Biochemist: The target is the ribonuclease VapC from Sphingomonas.

Target sequence: MLVVDASVVVKALTREVGTEAARALIFSADDILAPSLVTLEVAGALSKKVRYYGLPIDTALTAMGALPEFISEYVPTDTLIERSLRLSVHLSHAIQDCVYLALAIERNCILATSDLKFAGKVRAGGLGLHLVIPGEPL

Starting minibinder: MKKKKRSKKEKERIKLNKIAIFFNIYGPGYLDLLKALKNGDYEKMVEILKNYKDFPTYILEFLKELLKKQSGDYSKVIEVIEEILEEKKQ

Here is the predicted structure of the unmutated complex.
């Protein structure tokens, strides 16, 4: 089982630095999990790429349509809020990112993230066993 | 829905679907390999692999192992894949 956040999903579904590392990690996982929040966050990131970075809208819509093909289970974000709040306080970090980590901890698995600042906080907070950055050795 | 254990065949299908998604977003040329696989057209598969040598290693390894299990003679395709993988180690 692997939990993915929006940063990893967007890399896998578009062409940018880190795409192949994200795709390799997603490919290797039997089951991909995410909070239901991930759908909105991926759409937000793709909207930004369309508005500011030349991504065609039809490419973004195709990527959104592909998202359910990756995710084995969407976990309702509301069921993760108590743990997410505790993690947000512990790590001194925005709760939106901590929701993904909360899911990984609850399911005793690993969060894949490309957010290096968040990854650093998670590791400094003693939770690095629940985290991988795509492209790092396992 | 609750998570069910997946069979080996279902895991392979999911991986093929991921490949199709990755290639469909970025280039119709790579989808031709999956169509050739579906049709059992191993001569076409060899042609495609020789023309599009930037397939990621993890995809080539997966296809090699998948083709070893298929009915039919994919030995030429597997040989081309192994040559590509060996070149990538350099």
């Amino acid at each position: 089982m692997l939990v993915v956040d929006a940063s990893v999903v967007v890399k896998a579904l578009t062409r940018e630095v880190g795409t192949e590392a994200a795709r390799a990690l997603i490919f290797s996982a039997d089951d991909i999990l995410a909070p239901s929040l991930v759908t909105l966050e991926v759409a937000g990131a793709l909207s930004k790429k369309v508005r500011y970075y030349g991504l065609p809208i039809d490419t973004a819509l195709t990527a959104m349509g592909a998202l359910p093909e990756f995710i084995s289970e969407y976990v309702p974000t509301d069921t993760l809020i108590e743990r997410s709040l505790r993690l947000s306080v512990h790590l001194s970090h925005a709760i939106q990112d901590c929701v993904y980590l909360a899911l990984a901890i609850e399911r005793n698995c690993i969060l894949a993230t490309s957010d290096l600042k968040f990854a650093g906080k998670v590791r400094a907070g003693g939770l690095g066993l629940h985290l991988v950055i795509p492209g790092e050795p396992l | 829905m609750k998570k069910k254990k997946r069979s080996k065949k279902e895991k392979e299908r999911i991986k093929l679907n991921k490949i199709a998604i990755f290639f469909n977003i970025y280039g119709p040329g790579y989808l031709d390999l999956l169509k050739a696989l579906k049709n059992g057209d191993y001569e076409k598969m060899v042609e495609i692999l020789k023309n599009y040598k930037d397939f990621p290693t993890y995809i080539l390894e997966f296809l090699k192992e998948l083709l070893k299990k298929q009915s039919g003679d994919y030995s030429k395709v597997i040989e081309v894949i192994e040559e590509i993988l060996e070149e990538k180690k350099q």

Structural biologist: All structures and binding effects discussed here are computed, and none is measured.

Biochemist: What does F22K do, in the binder's first helix?

Structural biologist: It is predicted to impair binding. The phenylalanine rests against target R23 and I26, and with lysine there the complex cannot be modelled reliably. A positive charge probably sits poorly between an arginine and a nonpolar side chain. The starting design remains the parent.

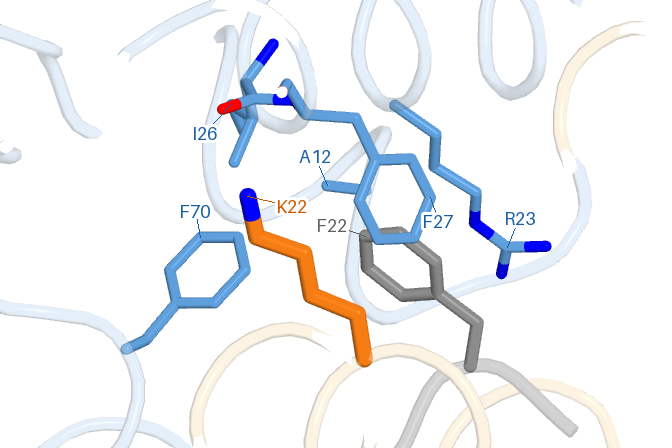
F22K near target R23, I26 and F70, with the old side chain gray, the new one orange and the target's residues blue. Here and below, any dashes link polar atoms that lie close in one sampled model; the text counts only contacts that most of the models share.

Biochemist: And Y26F, a turn further along?

Structural biologist: Predicted affinity is about the same, so the parent stays. Tyrosine touches target T14, R15 and R23, while phenylalanine touches L13, T14 and R15. The hydroxyl appears dispensable.

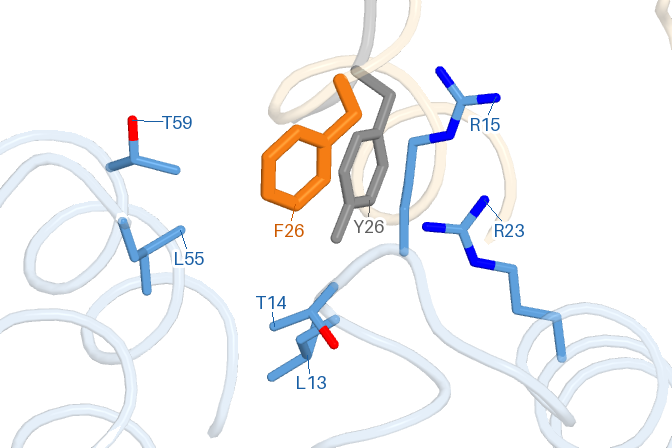
Y26F with target L13, T14, R15 and R23.

Biochemist: How does F22R fare?

Structural biologist: Predicted affinity falls, and the change is dropped. No dependable binding mode emerges to replace the ring's contacts with target R23 and I26. As with lysine, a flexible, charged side chain seems a poor substitute.

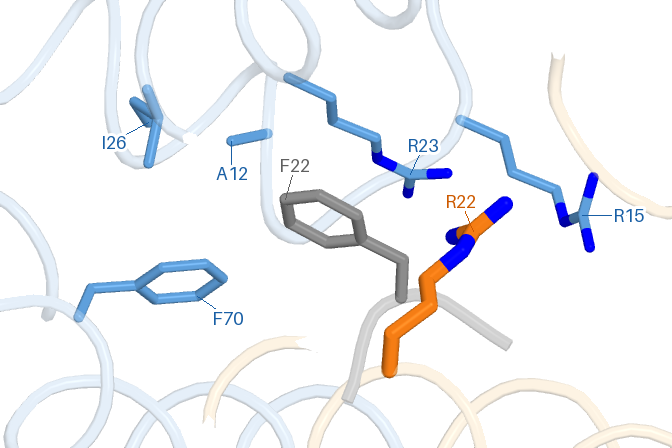
F22R with target R15, R23, I26 and F70.

Biochemist: What about K15E, a charge reversal in the same helix?

Structural biologist: That is predicted to impair binding and is not kept. The lysine lies against target F27, whereas the glutamate variant has no clear placement. Lysine can offer an aromatic ring both a long hydrocarbon stretch and a positive charge, and glutamate may suit it less on either count.

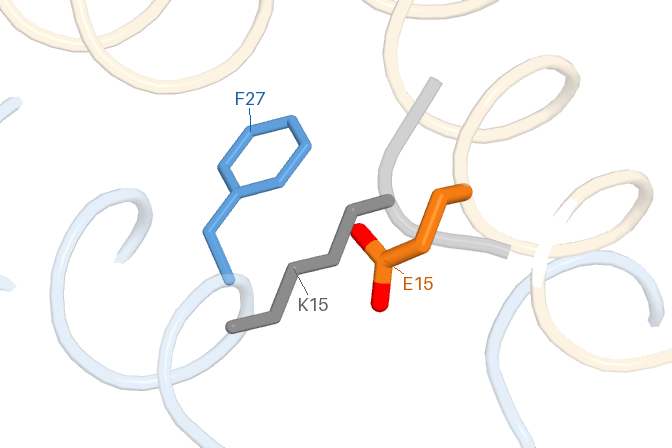
K15E beside target F27.

Biochemist: I25L only moves a branch in the side chain. Does it matter?

Structural biologist: It is predicted to improve binding, and this variant becomes the parent. Both residues touch target L13, and binder Y26 loses its contact with target R15, so the contacts don't explain the gain. Leucine generally favors a helix more than isoleucine does, which may contribute.

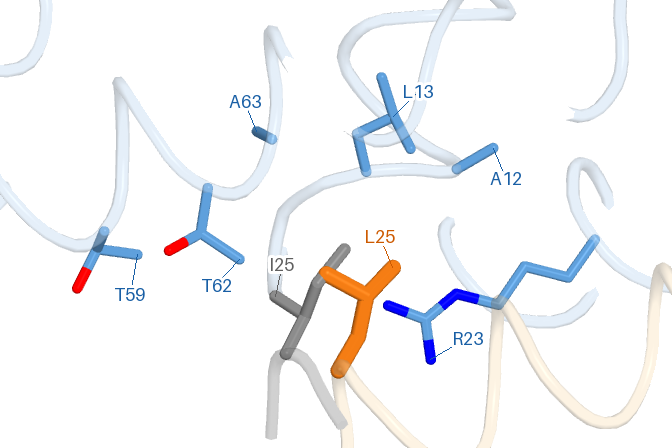
I25L with target A12, L13, T62 and A63.

Biochemist: What happens with I21V?

Structural biologist: Predicted binding holds steady, and the parent is retained. Valine keeps isoleucine's contacts with target E69 and F70 and adds A66. Binder K15 also gains a hydrogen bond to the backbone of target F27, and binder F22 reaches target F70. Extra contacts evidently need not add up to a better design.

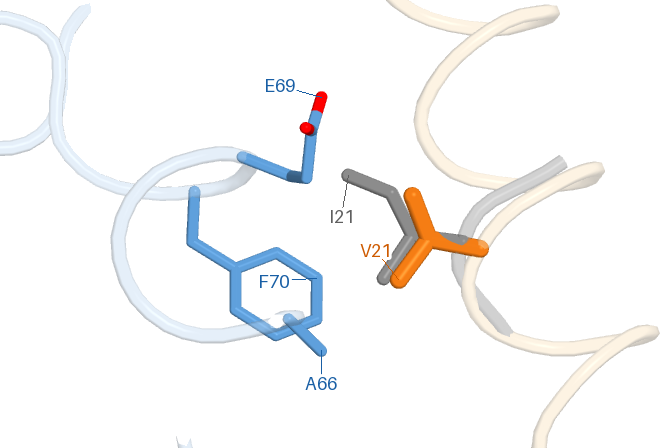
I21V with target A66, E69 and F70.

Biochemist: And I48V, in the third helix?

Structural biologist: Predicted affinity scarcely moves, so isoleucine stays. Neither residue has a lasting contact with the target, and the binder seems to tolerate losing the methyl group.

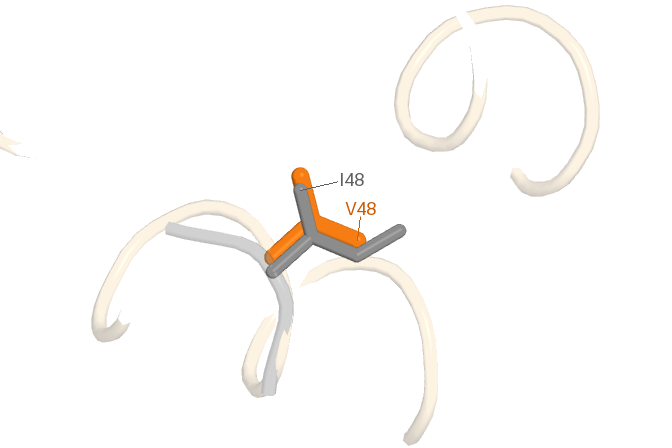
I48V, with no target residue close enough to show.

Biochemist: K3W + R6Y + K18F puts aromatic residues in the opening loop and first helix. What follows?

Structural biologist: Predicted affinity falls sharply, and none is kept. In the parent, binder K3 touches target M1, and binder R6 forms a salt bridge with target D31. Binder K18 lies along target I26 and F27 while hydrogen bonding to the backbone of I26 and A29. The variant cannot be placed with certainty. Losing these polar links is a plausible cause, but no single change can be blamed.

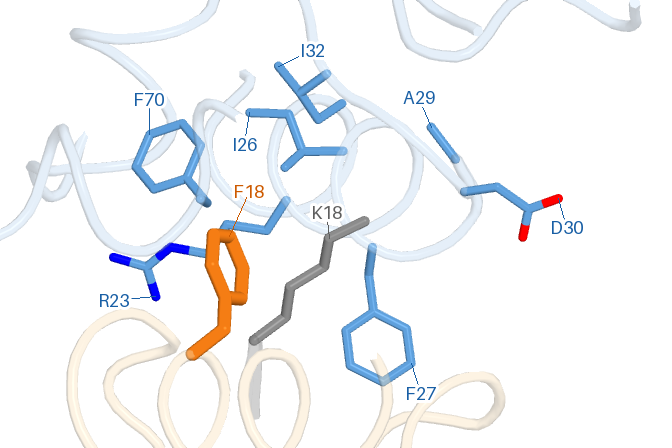
K18F with target I26, F27, A29 and D30.

Biochemist: How about K18I + F22Y + F62M?

Structural biologist: The set is predicted to impair binding severely and is discarded. Isoleucine cannot make the side-chain hydrogen bonds of binder K18, tyrosine adds a hydroxyl to the ring beside target R23 and I26, and methionine replaces the fourth-helix ring that meets target F27. Any of these could matter, and no trustworthy complex emerges to tell them apart.

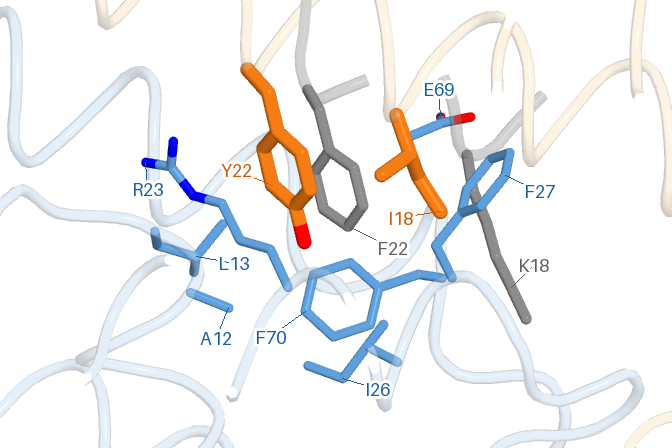
K18I + F22Y with target R23, I26, F27 and F70.

Biochemist: What does R6K + F22L + L25I give?

Structural biologist: A large fall in predicted affinity, so the parent stands. These changes look conservative, yet they alter the salt-bridge partner of target D31, remove the ring against target R23 and I26, and undo the leucine at target L13. The binder's position becomes uncertain, and their separate effects are unresolved.

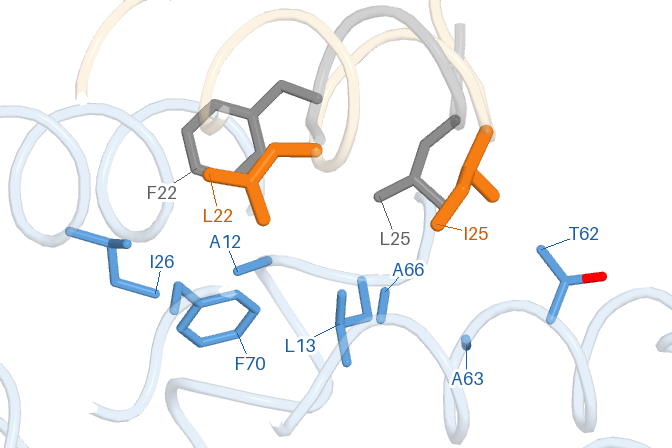
F22L + L25I with target L13, I26, A66 and F70.

Biochemist: What is the effect of Y26D?

Structural biologist: Predicted affinity rises, making this the new parent. The tyrosine leans only on target R23, whereas aspartate forms salt bridges with both R15 and R23. Binder L25 also gains contacts with target T62 and A66. The arginine pair seems to prefer a negative charge to either aromatic ring, and the smaller residue may let the helix settle closer.

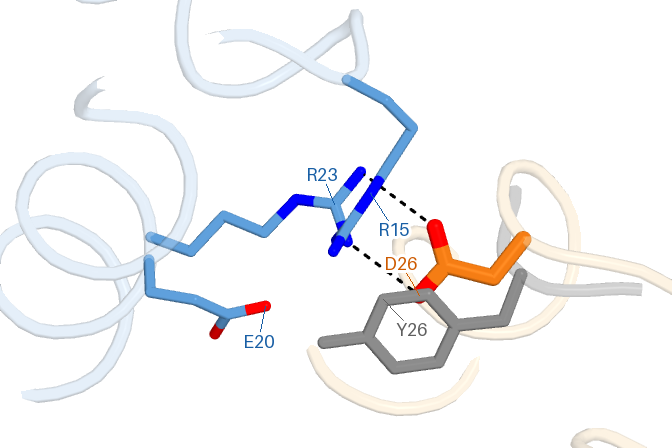
Y26D with target R15, E20 and R23.

Biochemist: And K15L?

Structural biologist: It is predicted to impair binding greatly, and lysine stays. Leucine might seem a natural partner for target F27, but the lysine's contact gives way to an ill-defined complex. Since glutamate also fares poorly, I infer that lysine's reach or positive charge matters and that nonpolar character is not enough.

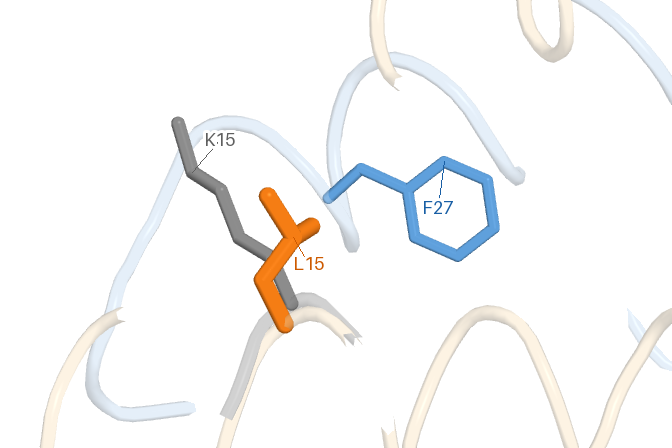
K15L beside target F27.

Biochemist: What comes of R13E + I19L + V77A?

Structural biologist: Predicted affinity falls, and the set is left behind. Binder position 19 touches target F27 with either side chain. Binder positions 13, in the first helix, and 77, in the fifth, have no persistent target contact before or after. The contacts leave the loss unexplained.

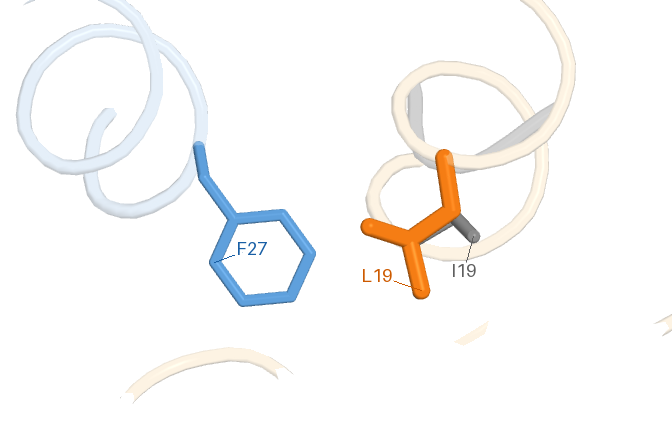
I19L beside target F27.

Biochemist: And I14M + I19L + Y30K?

Structural biologist: This combination is predicted to improve binding, and all three pass into the parent. Binder M14 only grazes target D30, as isoleucine does. Binder L19 keeps the contact with target F27, and binder position 30, in the second helix, has no steady target partner either way. Elsewhere, binder L25 adds target A63, and binder Y58 gains a hydrogen bond to target E20, suggesting a subtle reseating. I19L occurs in both a losing and a winning set, and no one change can take the credit.

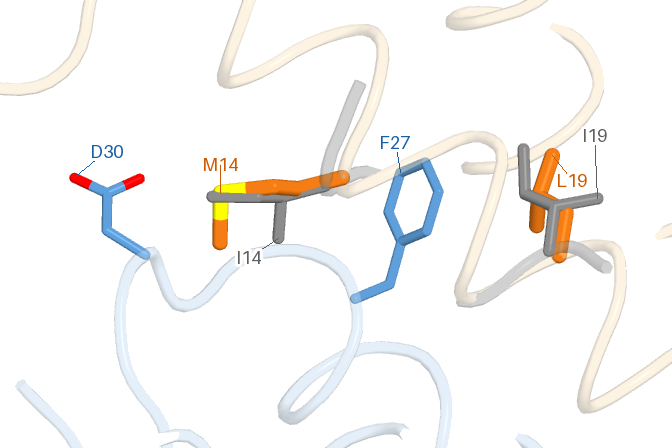
I19L + I14M with target F27 and D30.

Biochemist: Does K69R, in the fourth helix, make a difference?

Structural biologist: Essentially none to predicted affinity, so it is not adopted. The charge is conserved, and neither side chain engages the target consistently.

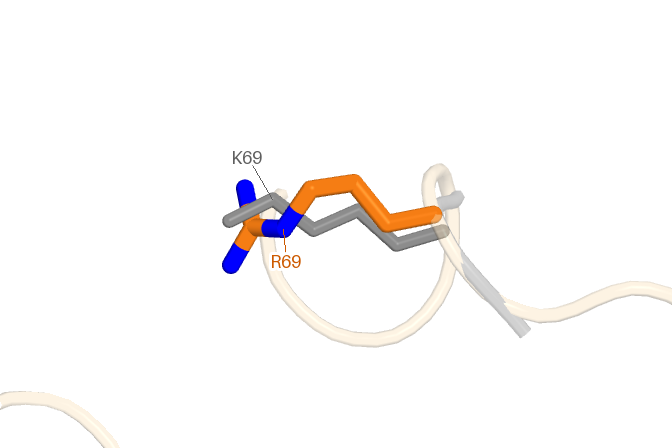
K69R, with no target residue near enough to draw.

Biochemist: What about F22V?

Structural biologist: Predicted affinity falls steeply, and phenylalanine stays. With valine there is no credible model of the complex. It is nonpolar but probably too short to span target R23 and I26. Taken with lysine and arginine, this suggests that the site wants both the size and the nonpolar face of the ring.

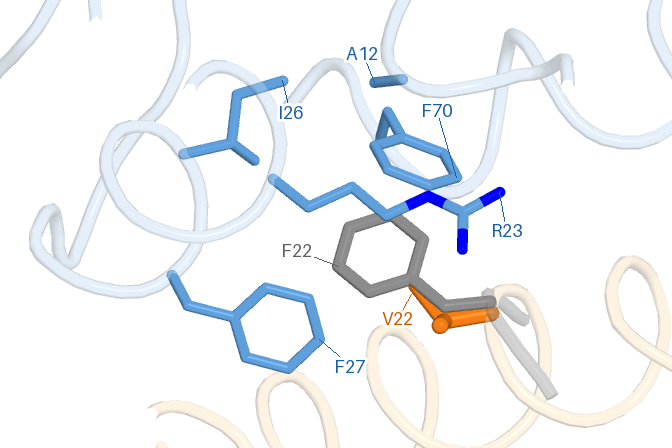
F22V with target R23, I26, F27 and F70.

Biochemist: How does N17H + K64R + Y74P turn out?

Structural biologist: Predicted binding is roughly level, and the parent is unchanged. Binder H17 makes a hydrogen bond to target E69, where asparagine has no regular contact, but binder Y58 loses its bond to target E20. Binder positions 64, in the fourth helix, and 74, in a loop, remain without steady target contacts. The gain and loss may offset each other.

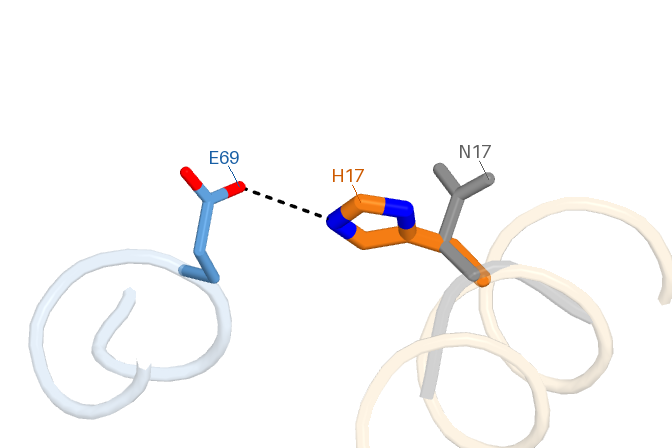
N17H beside target E69.

Biochemist: And N24K, in the first helix?

Structural biologist: Predicted affinity stays much as it is, so asparagine remains. It brushes target T62, while lysine finds no stable partner. Binder L25 loses target T62, and the bond from binder Y58 to target E20 disappears, so those two contacts may contribute little.

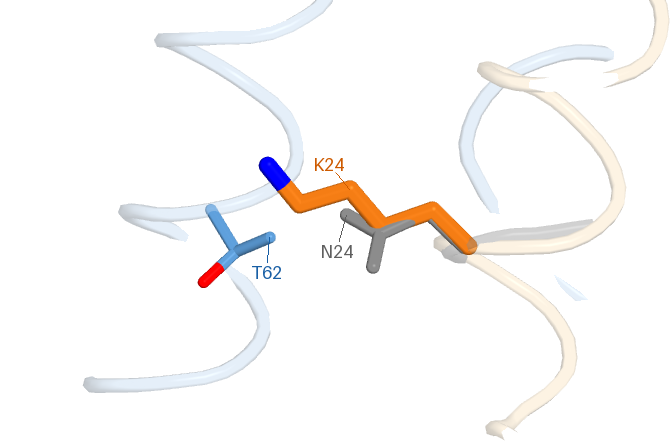
N24K beside target T62.

Biochemist: What does S7T do, in the opening loop?

Structural biologist: It has no appreciable effect on predicted binding and is not carried forward. Neither small polar residue holds a contact with the target.

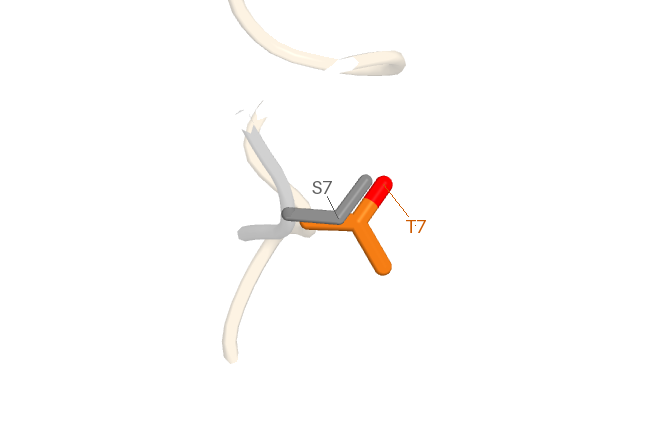
S7T, with no target residue close enough to appear.

Biochemist: Which design is best overall?

Structural biologist: The one carrying I14M + I19L + I25L + Y26D + Y30K. Its predicted binding is far better than the starting design's, and its interface is modelled with confidence.

Final sequence: MKKKKRSKKEKERMKLNKLAIFFNLDGPGKLDLLKALKNGDYEKMVEILKNYKDFPTYILEFLKELLKKQSGDYSKVIEVIEEILEEKKQ

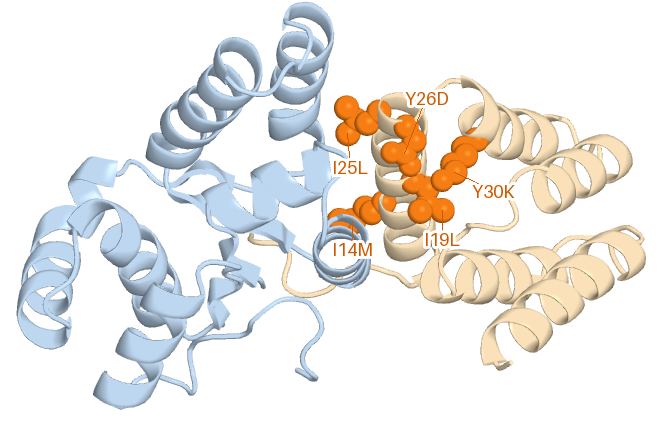
The whole final complex, with the target pale blue, the binder pale orange and side chains that differ from the start as orange spheres.

Biochemist: So what does this target want from a binder?

Structural biologist: The predictions favor a nonpolar center with charged partners around it. Target F27 is surrounded by binder K15, K18, L19, Y58 and F62, and binder F22 covers target R23 and I26. Phenylalanine at 22 and lysine at 15 do better than every replacement tried. Binder position 25 favors leucine over isoleucine, against target L13, T62, A63 and A66, while position 21 accepts isoleucine or valine against target E69 and F70.

On the polar side, the predictions favor aspartate at binder position 26, bridging target R15 and R23 despite the like charge of E20 nearby. Binder R6 and K11 pair with target D31 and D30, respectively, and binder K18 hydrogen bonds to the target backbone. These three look worth keeping, though none is tested alone.

The changes to avoid are charged or small side chains at binder position 22, glutamate or leucine at 15, and several simultaneous replacements of contacting residues. Conservative single changes away from the interface offer little predicted benefit.